The starting design is an antibody Fv modelled against a DUF1840 domain-containing protein from Alcaligenaceae. Its CDR-H2 lies along a largely hydrophobic target strand, while CDR-H3 and CDR-L3 reach both that strand and the target's chain ends. All structures and effects on binding described here are calculated, not measured.

Target sequence: MLVVFHSKAAAEVLMFSKHALPILKAAGKPYTDTLPERGVITRDQLDAAIKGIEQAIASDTESEFPDDHNDNNDSKEHPIAQPVSFRRRAFPLLAMLRLSREHDADVIWEPAPTW

Starting design: VH: EVQLVQSGAEVKKPGSSVKVSCKASGYTFNRYAISWVRQAPGQGLEWMGVIFPLFGEANYAQKFQGRVTITADESTSTAYMELSSLRSEDTAVYYCARGLRRFSLGFAYWGQGTLVTVSS VL: NFMLTQPHSVSESPGKTVTISCTRSSGSDLKLNAQWYQQRPGSAPTTVIYENNKRPSGVPDRFSGSIDSSSNSASLTISGLKTEDEADYYCQSADLKEYYAVFGGGTKLTVL

Predicted complex (target, then binder):
Amino acid sequence: MLVVFHSKAAAEVLMFSKHALPILKAAGKPYTDTLPERGVITRDQLDAAIKGIEQAIASDTESEFPDDHNDNNDSKEHPIAQPVSFRRRAFPLLAMLRLSREHDADVIWEPAPTW
Amino acid sequence: EVQLVQSGAEVKKPGSSVKVSCKASGYTFNRYAISWVRQAPGQGLEWMGVIFPLFGEANYAQKFQGRVTITADESTSTAYMELSSLRSEDTAVYYCARGLRRFSLGFAYWGQGTLVTVSS
Amino acid sequence: NFMLTQPHSVSESPGKTVTISCTRSSGSDLKLNAQWYQQRPGSAPTTVIYENNKRPSGVPDRFSGSIDSSSNSASLTISGLKTEDEADYYCQSADLKEYYAVFGGGTKLTVL
């Protein structure tokens, strides 16, 4: 499912629910297997959500820089064979959360329009 | 007028990779999904996956999961499809297609196709 | 994933009417949203029907589309057949919850 994140403080963020789920779990949501089609991170929850996502990004970066291809001696680790990292997917939502904290706004998500 | 212009034909060896480009014009590139569809000689159309260029979000048909990567470059209005670990059965014409609507998987416009031949 | 089943071939004489069927294997919870594409040999597909029954600009009104919810099927009807209508026709639909597209196997239309 494709979901859209909204905040009065930021431009919308679009993400597949399978990619959003690990980010929202890091943000402190109690989800296990499926993302609810709709939800909210209230302004009171933003600080904890931001810290949780930042911590998850730090844990995901145990690997080297994405563009450090020479030290591996193998270009087969080039992006063509690798999935988009958690950090890269989380960054737009993290930016929205930071702006929302700054402007005291909630963040909501819902299913994207099908038209 | 909306146009999707693809890169030229390619001949590849088994086990290698191919990257096909699709340059879009005549509309706001990042507002519509781009899908990739292939057609083996004498066969039907087969959907491979989709990208939303604005957010870099992609989804793939299960058959191609792990072998296909679809990307987009907003600065050049170009979508890319890369297929790895090529086999002879990957010989096909590869099409890019733009969605009818912002989030649609119906296709309004098609590229001219790119023949990829995989042979030893 | 669901499948879309089309007849392998159909034929009819110039000036007559042909109907090509497209049956979805499952998806009673999802409204059928069917597209139809025409493909001539050596050419890219072109869209002749979208969203069940709509025609893009430039497609003649002798092309029409319909759905039948009770049989979980879509149909492409071409009236006043012309020799230039001889082509392969593909139906296509999608699951917008799981976000994937499916094509039918294609139908070769011969105009005798």

Numbering is sequential along each chain. Heavy-chain F52, F55 and F103 and light-chain Y99 cover a patch formed by target L2, V13, L14 and F16. Around it, heavy-chain E57 hydrogen-bonds to target H19, and heavy-chain R102 pairs with target E12. This design is the first baseline, and replacements are carried forward only when they improve on the current baseline.

In round 1, heavy-chain R102L is predicted to weaken binding greatly. Leucine cannot form the arginine's salt bridge with target E12, and the variant has no reliable placement on the target. The charge pair may help anchor CDR-H3.

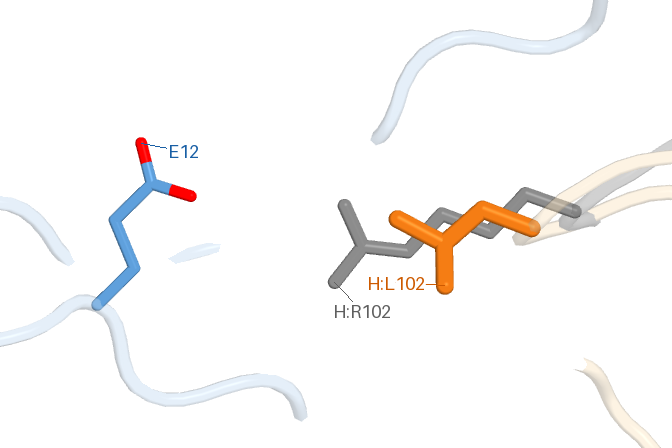
Heavy-chain R102L beside target E12, with the old side chain gray, the new one orange and the target blue. Throughout, dashed lines are the polar contacts of just the one model drawn; only those that persist from model to model count as bonds in the text.

Round 2 makes heavy-chain A58S, and predicted binding is essentially unchanged. Alanine only grazes target F16 and H19, and serine, in a shifted pose, grazes F16. Both seem too short to contribute much.

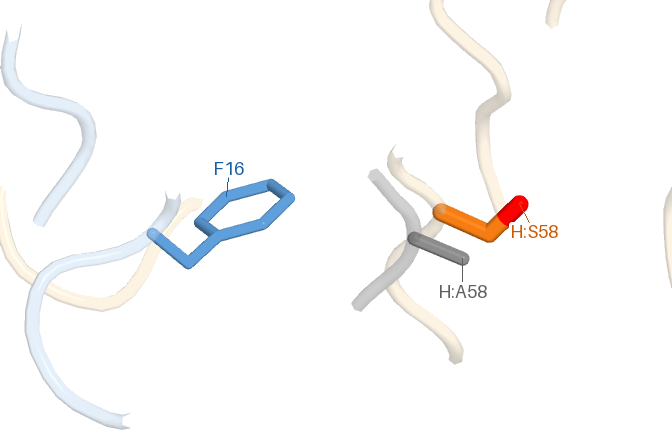
Heavy-chain A58S near target F16.

Heavy-chain F52Y, in round 3, is strongly disfavored by the calculation. The phenylalanine rests against target L2, L14 and F16, whereas the tyrosine variant cannot be placed with confidence. An added hydroxyl is plausibly too bulky or too polar for this hydrophobic site.

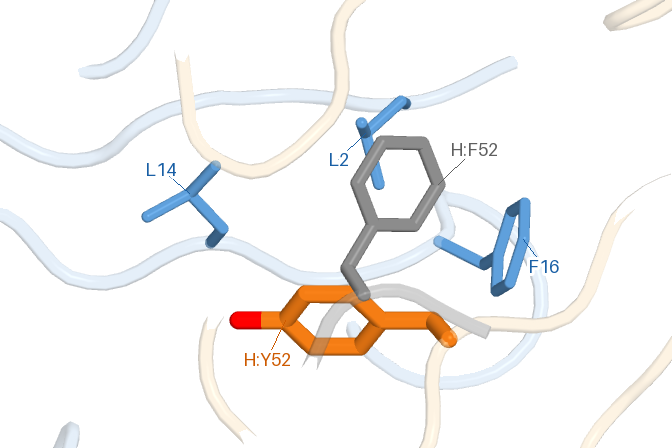
Heavy-chain F52Y with target L2, L14 and F16.

Round 4 combines heavy-chain N59W with light-chain Y99L and ranks far worse. In the baseline, the asparagine contacts target F16 and hydrogen-bonds to target K18, while the tyrosine covers target L2 and F16. The new pose is uncertain, and the cost could come from crowding by tryptophan, loss of the tyrosine ring, or both.

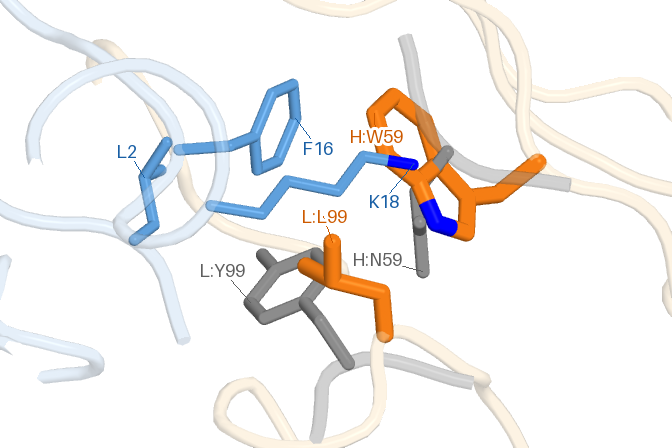
Heavy-chain N59W and light-chain Y99L with target L2, F16 and K18.

With heavy-chain E57D and light-chain Y99F in round 5, predicted binding is reduced. The glutamate lies along target M15 and F16 and reaches H19, which the shorter aspartate may fail to do. Phenylalanine keeps the tyrosine's ring but lacks its hydroxyl. No dependable pose emerges, and the two effects cannot be separated.

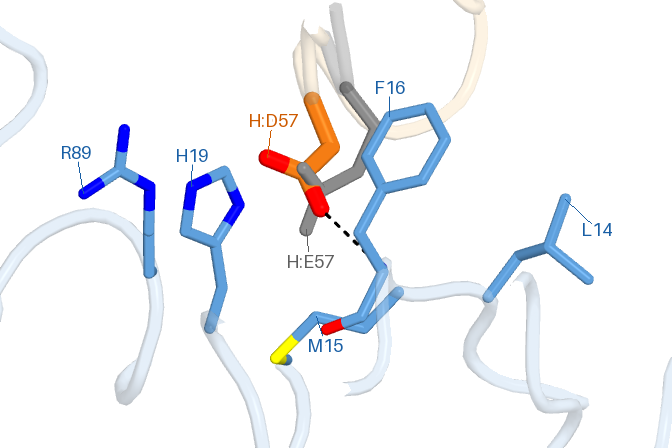
Heavy-chain E57D with target M15, F16, H19 and R89.

Round 6, heavy-chain F55V, ranks about level with the baseline and is not kept. The pose moves so that valine meets target L14 and F16 instead of V13 and L14. Heavy-chain E57 loses its contact with target M15, as does heavy-chain N59 with target F16. A smaller hydrophobic residue appears tolerable here.

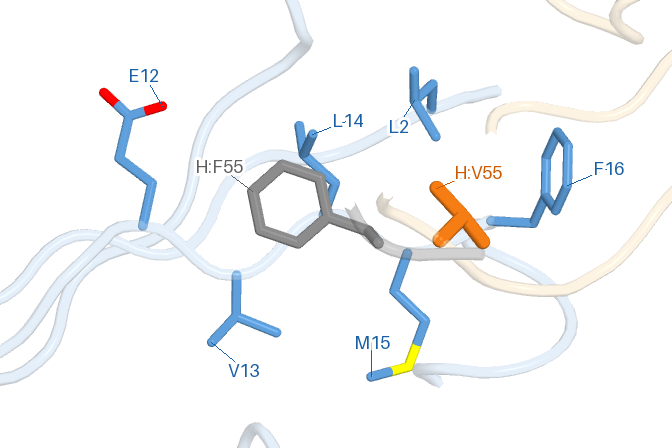
Heavy-chain F55V with target V13, L14 and F16.

In round 7, heavy-chain E57D with light-chain Y99L is expected to reduce affinity sharply. The original contacts with target L2, M15, F16 and H19 cannot be traced, because the variant's position is unresolved. Since it differs from the round 5 variant only at light-chain 99, an aromatic ring seems better tolerated there than leucine.

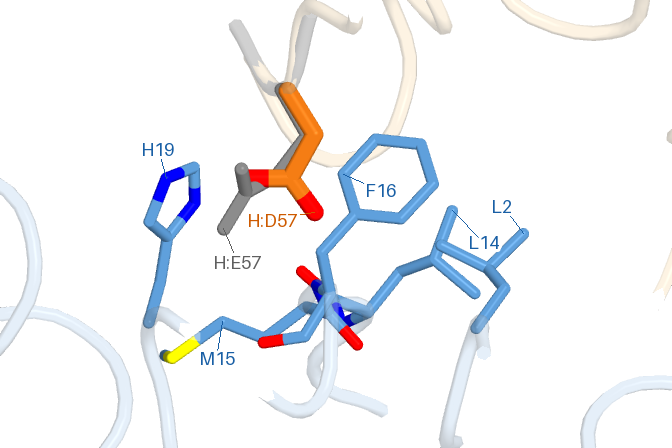
Heavy-chain E57D, laid onto the baseline pose, with target M15, F16 and H19.

Round 8 pairs heavy-chain E57I and R102Y, which the calculation strongly disfavors. The replacements remove the groups that bond to target H19 and E12, respectively, and no trustworthy pose results. Given round 1, losing the arginine could suffice, so the isoleucine's share is unknown.

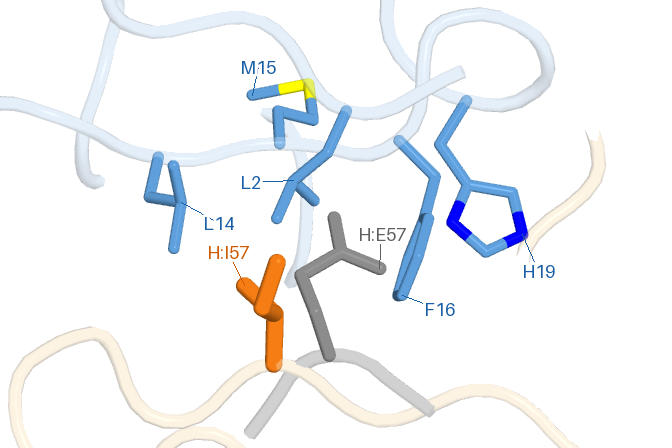
Heavy-chain E57I with target M15, F16 and H19.

Round 9 pairs heavy-chain G106R and light-chain L96D, which are predicted to strengthen binding greatly, and both enter the baseline. Where glycine has no steady contact, arginine hydrogen-bonds to the backbone of target T114 and lies against W115, a type of ring that suits a cationic side chain. The aspartate keeps the leucine's contact with target T114 and adds a backbone hydrogen bond to it. Heavy-chain F103 also reaches target T114, although heavy-chain E57 loses target M15, F16 and H19. A firmer hold on the target's C-terminus probably explains the gain, which cannot be assigned to either replacement alone.

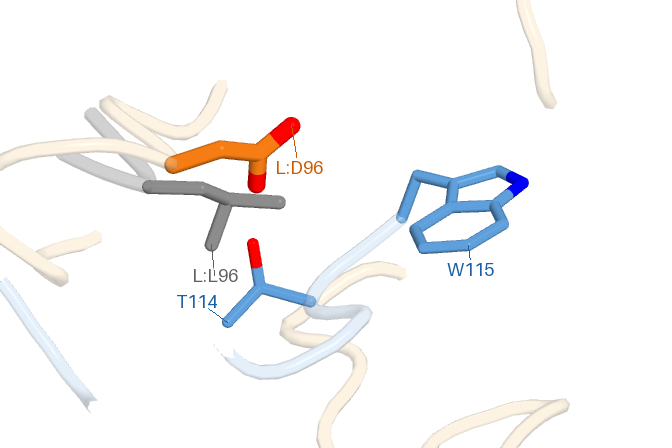
Light-chain L96D with target T114 and W115.

Heavy-chain S104T with light-chain Y99F, in round 10, ranks far worse. The baseline serine only brushes target T114 and W115, and the tyrosine now rests on target F16 and T114. The variant is not reliably placed, and either the added methyl or the missing hydroxyl might disturb this region.

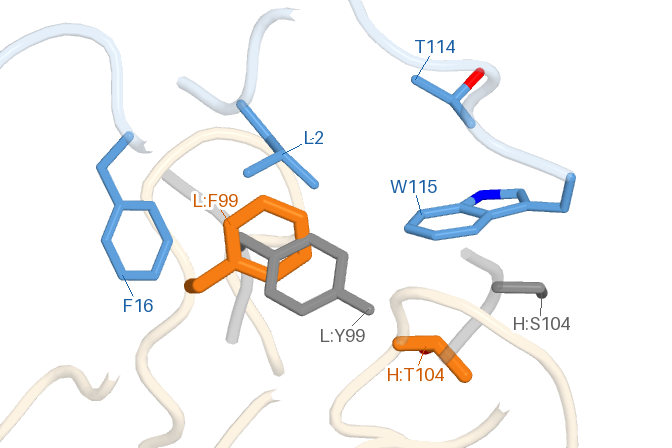
Heavy-chain S104T and light-chain Y99F with target L2, F16, T114 and W115.

In round 11, heavy-chain F52L improves predicted binding and is retained. Leucine keeps only target L2 of the ring's former partners, giving up L14 and F16, but heavy-chain E57 regains target M15, F16 and H19. Contacts lapse between heavy-chain F55 and target E12 and between heavy-chain F103 and target A112, as does the backbone hydrogen bond from light-chain K97 to target M1. Together with round 3, this suggests that a smaller nonpolar residue lets CDR-H2 settle against the strand.

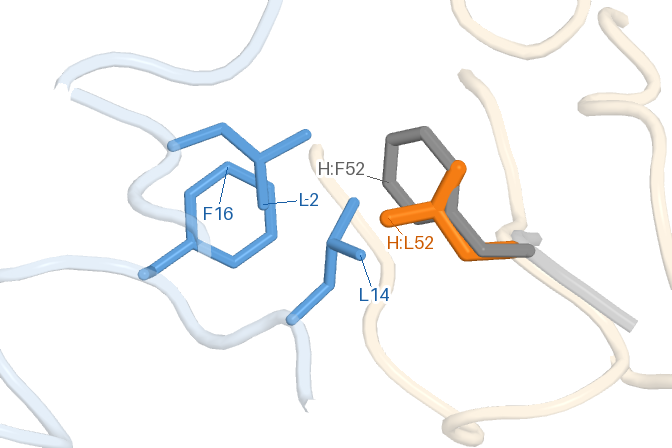
Heavy-chain F52L with target L2, L14 and F16.

Round 12 introduces heavy-chain A58W, which is expected to enhance affinity and joins the baseline. Alanine scarcely reaches target F16, whereas tryptophan extends to target V84, and heavy-chain F55 recovers target E12. The large ring probably covers hydrophobic surface that neither alanine nor serine can reach.

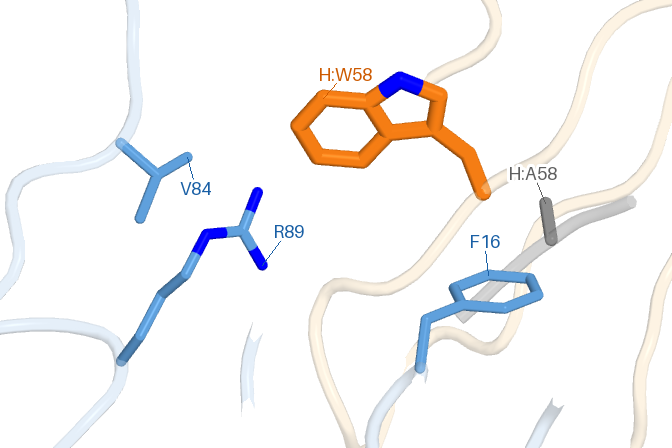
Heavy-chain A58W with target F16, V84 and R89.

Predicted binding is greatly reduced by heavy-chain E57R in round 13. In this baseline, the glutamate hydrogen-bonds to target H19 and the F16 backbone and forms a salt bridge with target R89. Arginine keeps target M15, bonds to the L14 backbone and pairs with D71, but brings its positive charge near R89. Repulsion and the lost bonds apparently outweigh the new contacts.

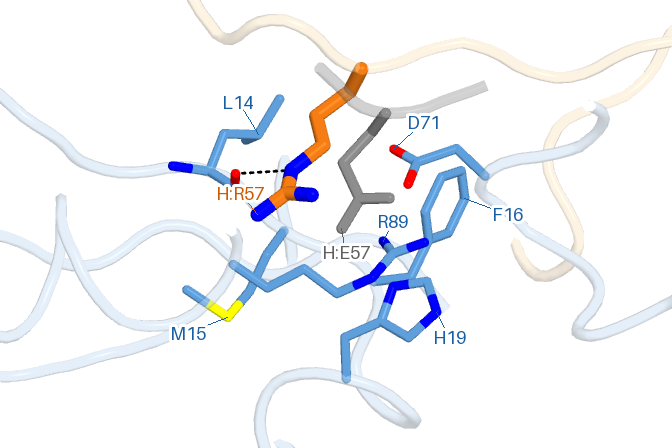
Heavy-chain E57R with target L14, F16, H19, D71 and R89.

Round 14, heavy-chain E57M, ranks far worse. Methionine lies along target L14, M15 and F16 but makes none of the glutamate's polar bonds. The pose shifts, separating heavy-chain L52 from target L2, heavy-chain F55 from target V13, and light-chain D96 from target W115. Because a neutral residue also fares poorly, the carboxylate itself appears to matter.

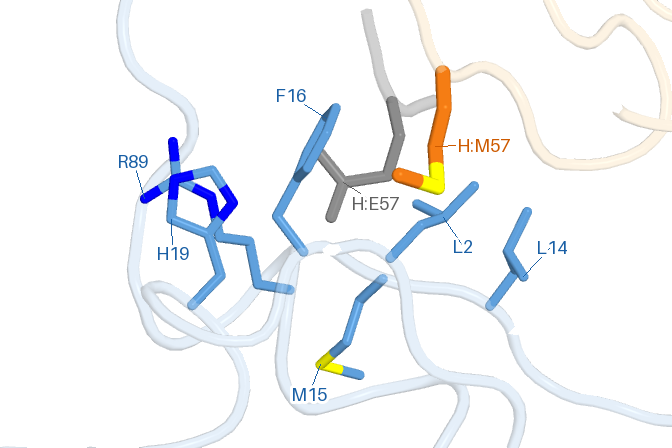
Heavy-chain E57M with target L14, M15, F16, H19 and R89.

In round 15, light-chain K97Y is predicted to weaken binding severely. The lysine rests against target M1 and forms a salt bridge with target E37. Tyrosine cannot supply that charge, a likely cause, although the variant's pose is too uncertain to confirm it.

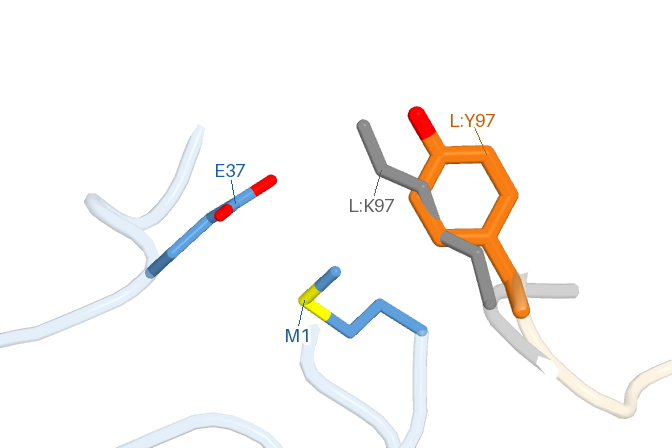
Light-chain K97Y, laid onto the baseline pose, with target M1 and E37.

The best design overall is that of round 12, carrying heavy-chain F52L, A58W and G106R and light-chain L96D. It ranks far better than the start, and its interface is predicted with confidence.

Final design: VH: EVQLVQSGAEVKKPGSSVKVSCKASGYTFNRYAISWVRQAPGQGLEWMGVILPLFGEWNYAQKFQGRVTITADESTSTAYMELSSLRSEDTAVYYCARGLRRFSLRFAYWGQGTLVTVSS VL: NFMLTQPHSVSESPGKTVTISCTRSSGSDLKLNAQWYQQRPGSAPTTVIYENNKRPSGVPDRFSGSIDSSSNSASLTISGLKTEDEADYYCQSADDKEYYAVFGGGTKLTVL

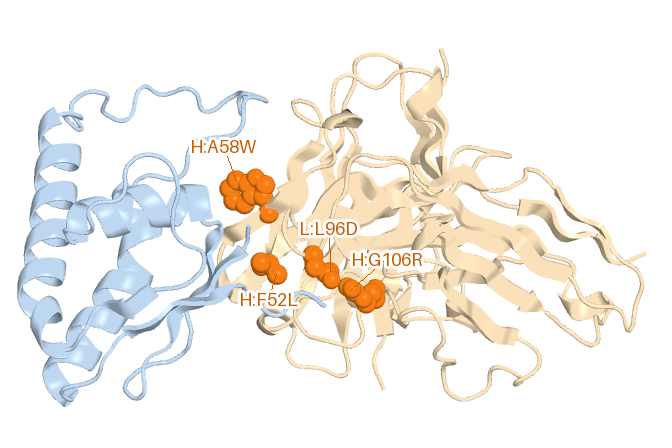
The final complex, with the target pale blue, the binder pale orange and side chains that differ from the start as orange spheres.

The predictions favor a binder that covers target L2, L14 and F16 with nonpolar side chains and matches the charges around them. This means glutamate at heavy-chain 57 for target H19 and R89, arginine at heavy-chain 102 for target E12, and lysine at light-chain 97 for target E37. Leucine is preferred at heavy-chain 52 and tryptophan at heavy-chain 58, while heavy-chain 55 accepts phenylalanine or valine. Heavy-chain R106 and light-chain D96 are favored as a pair against target T114 and W115. The calculations argue against tyrosine at heavy-chain 52 and against removing or reversing the matched charges. Light-chain Y99 is safest left in place, although it is only ever replaced alongside another residue.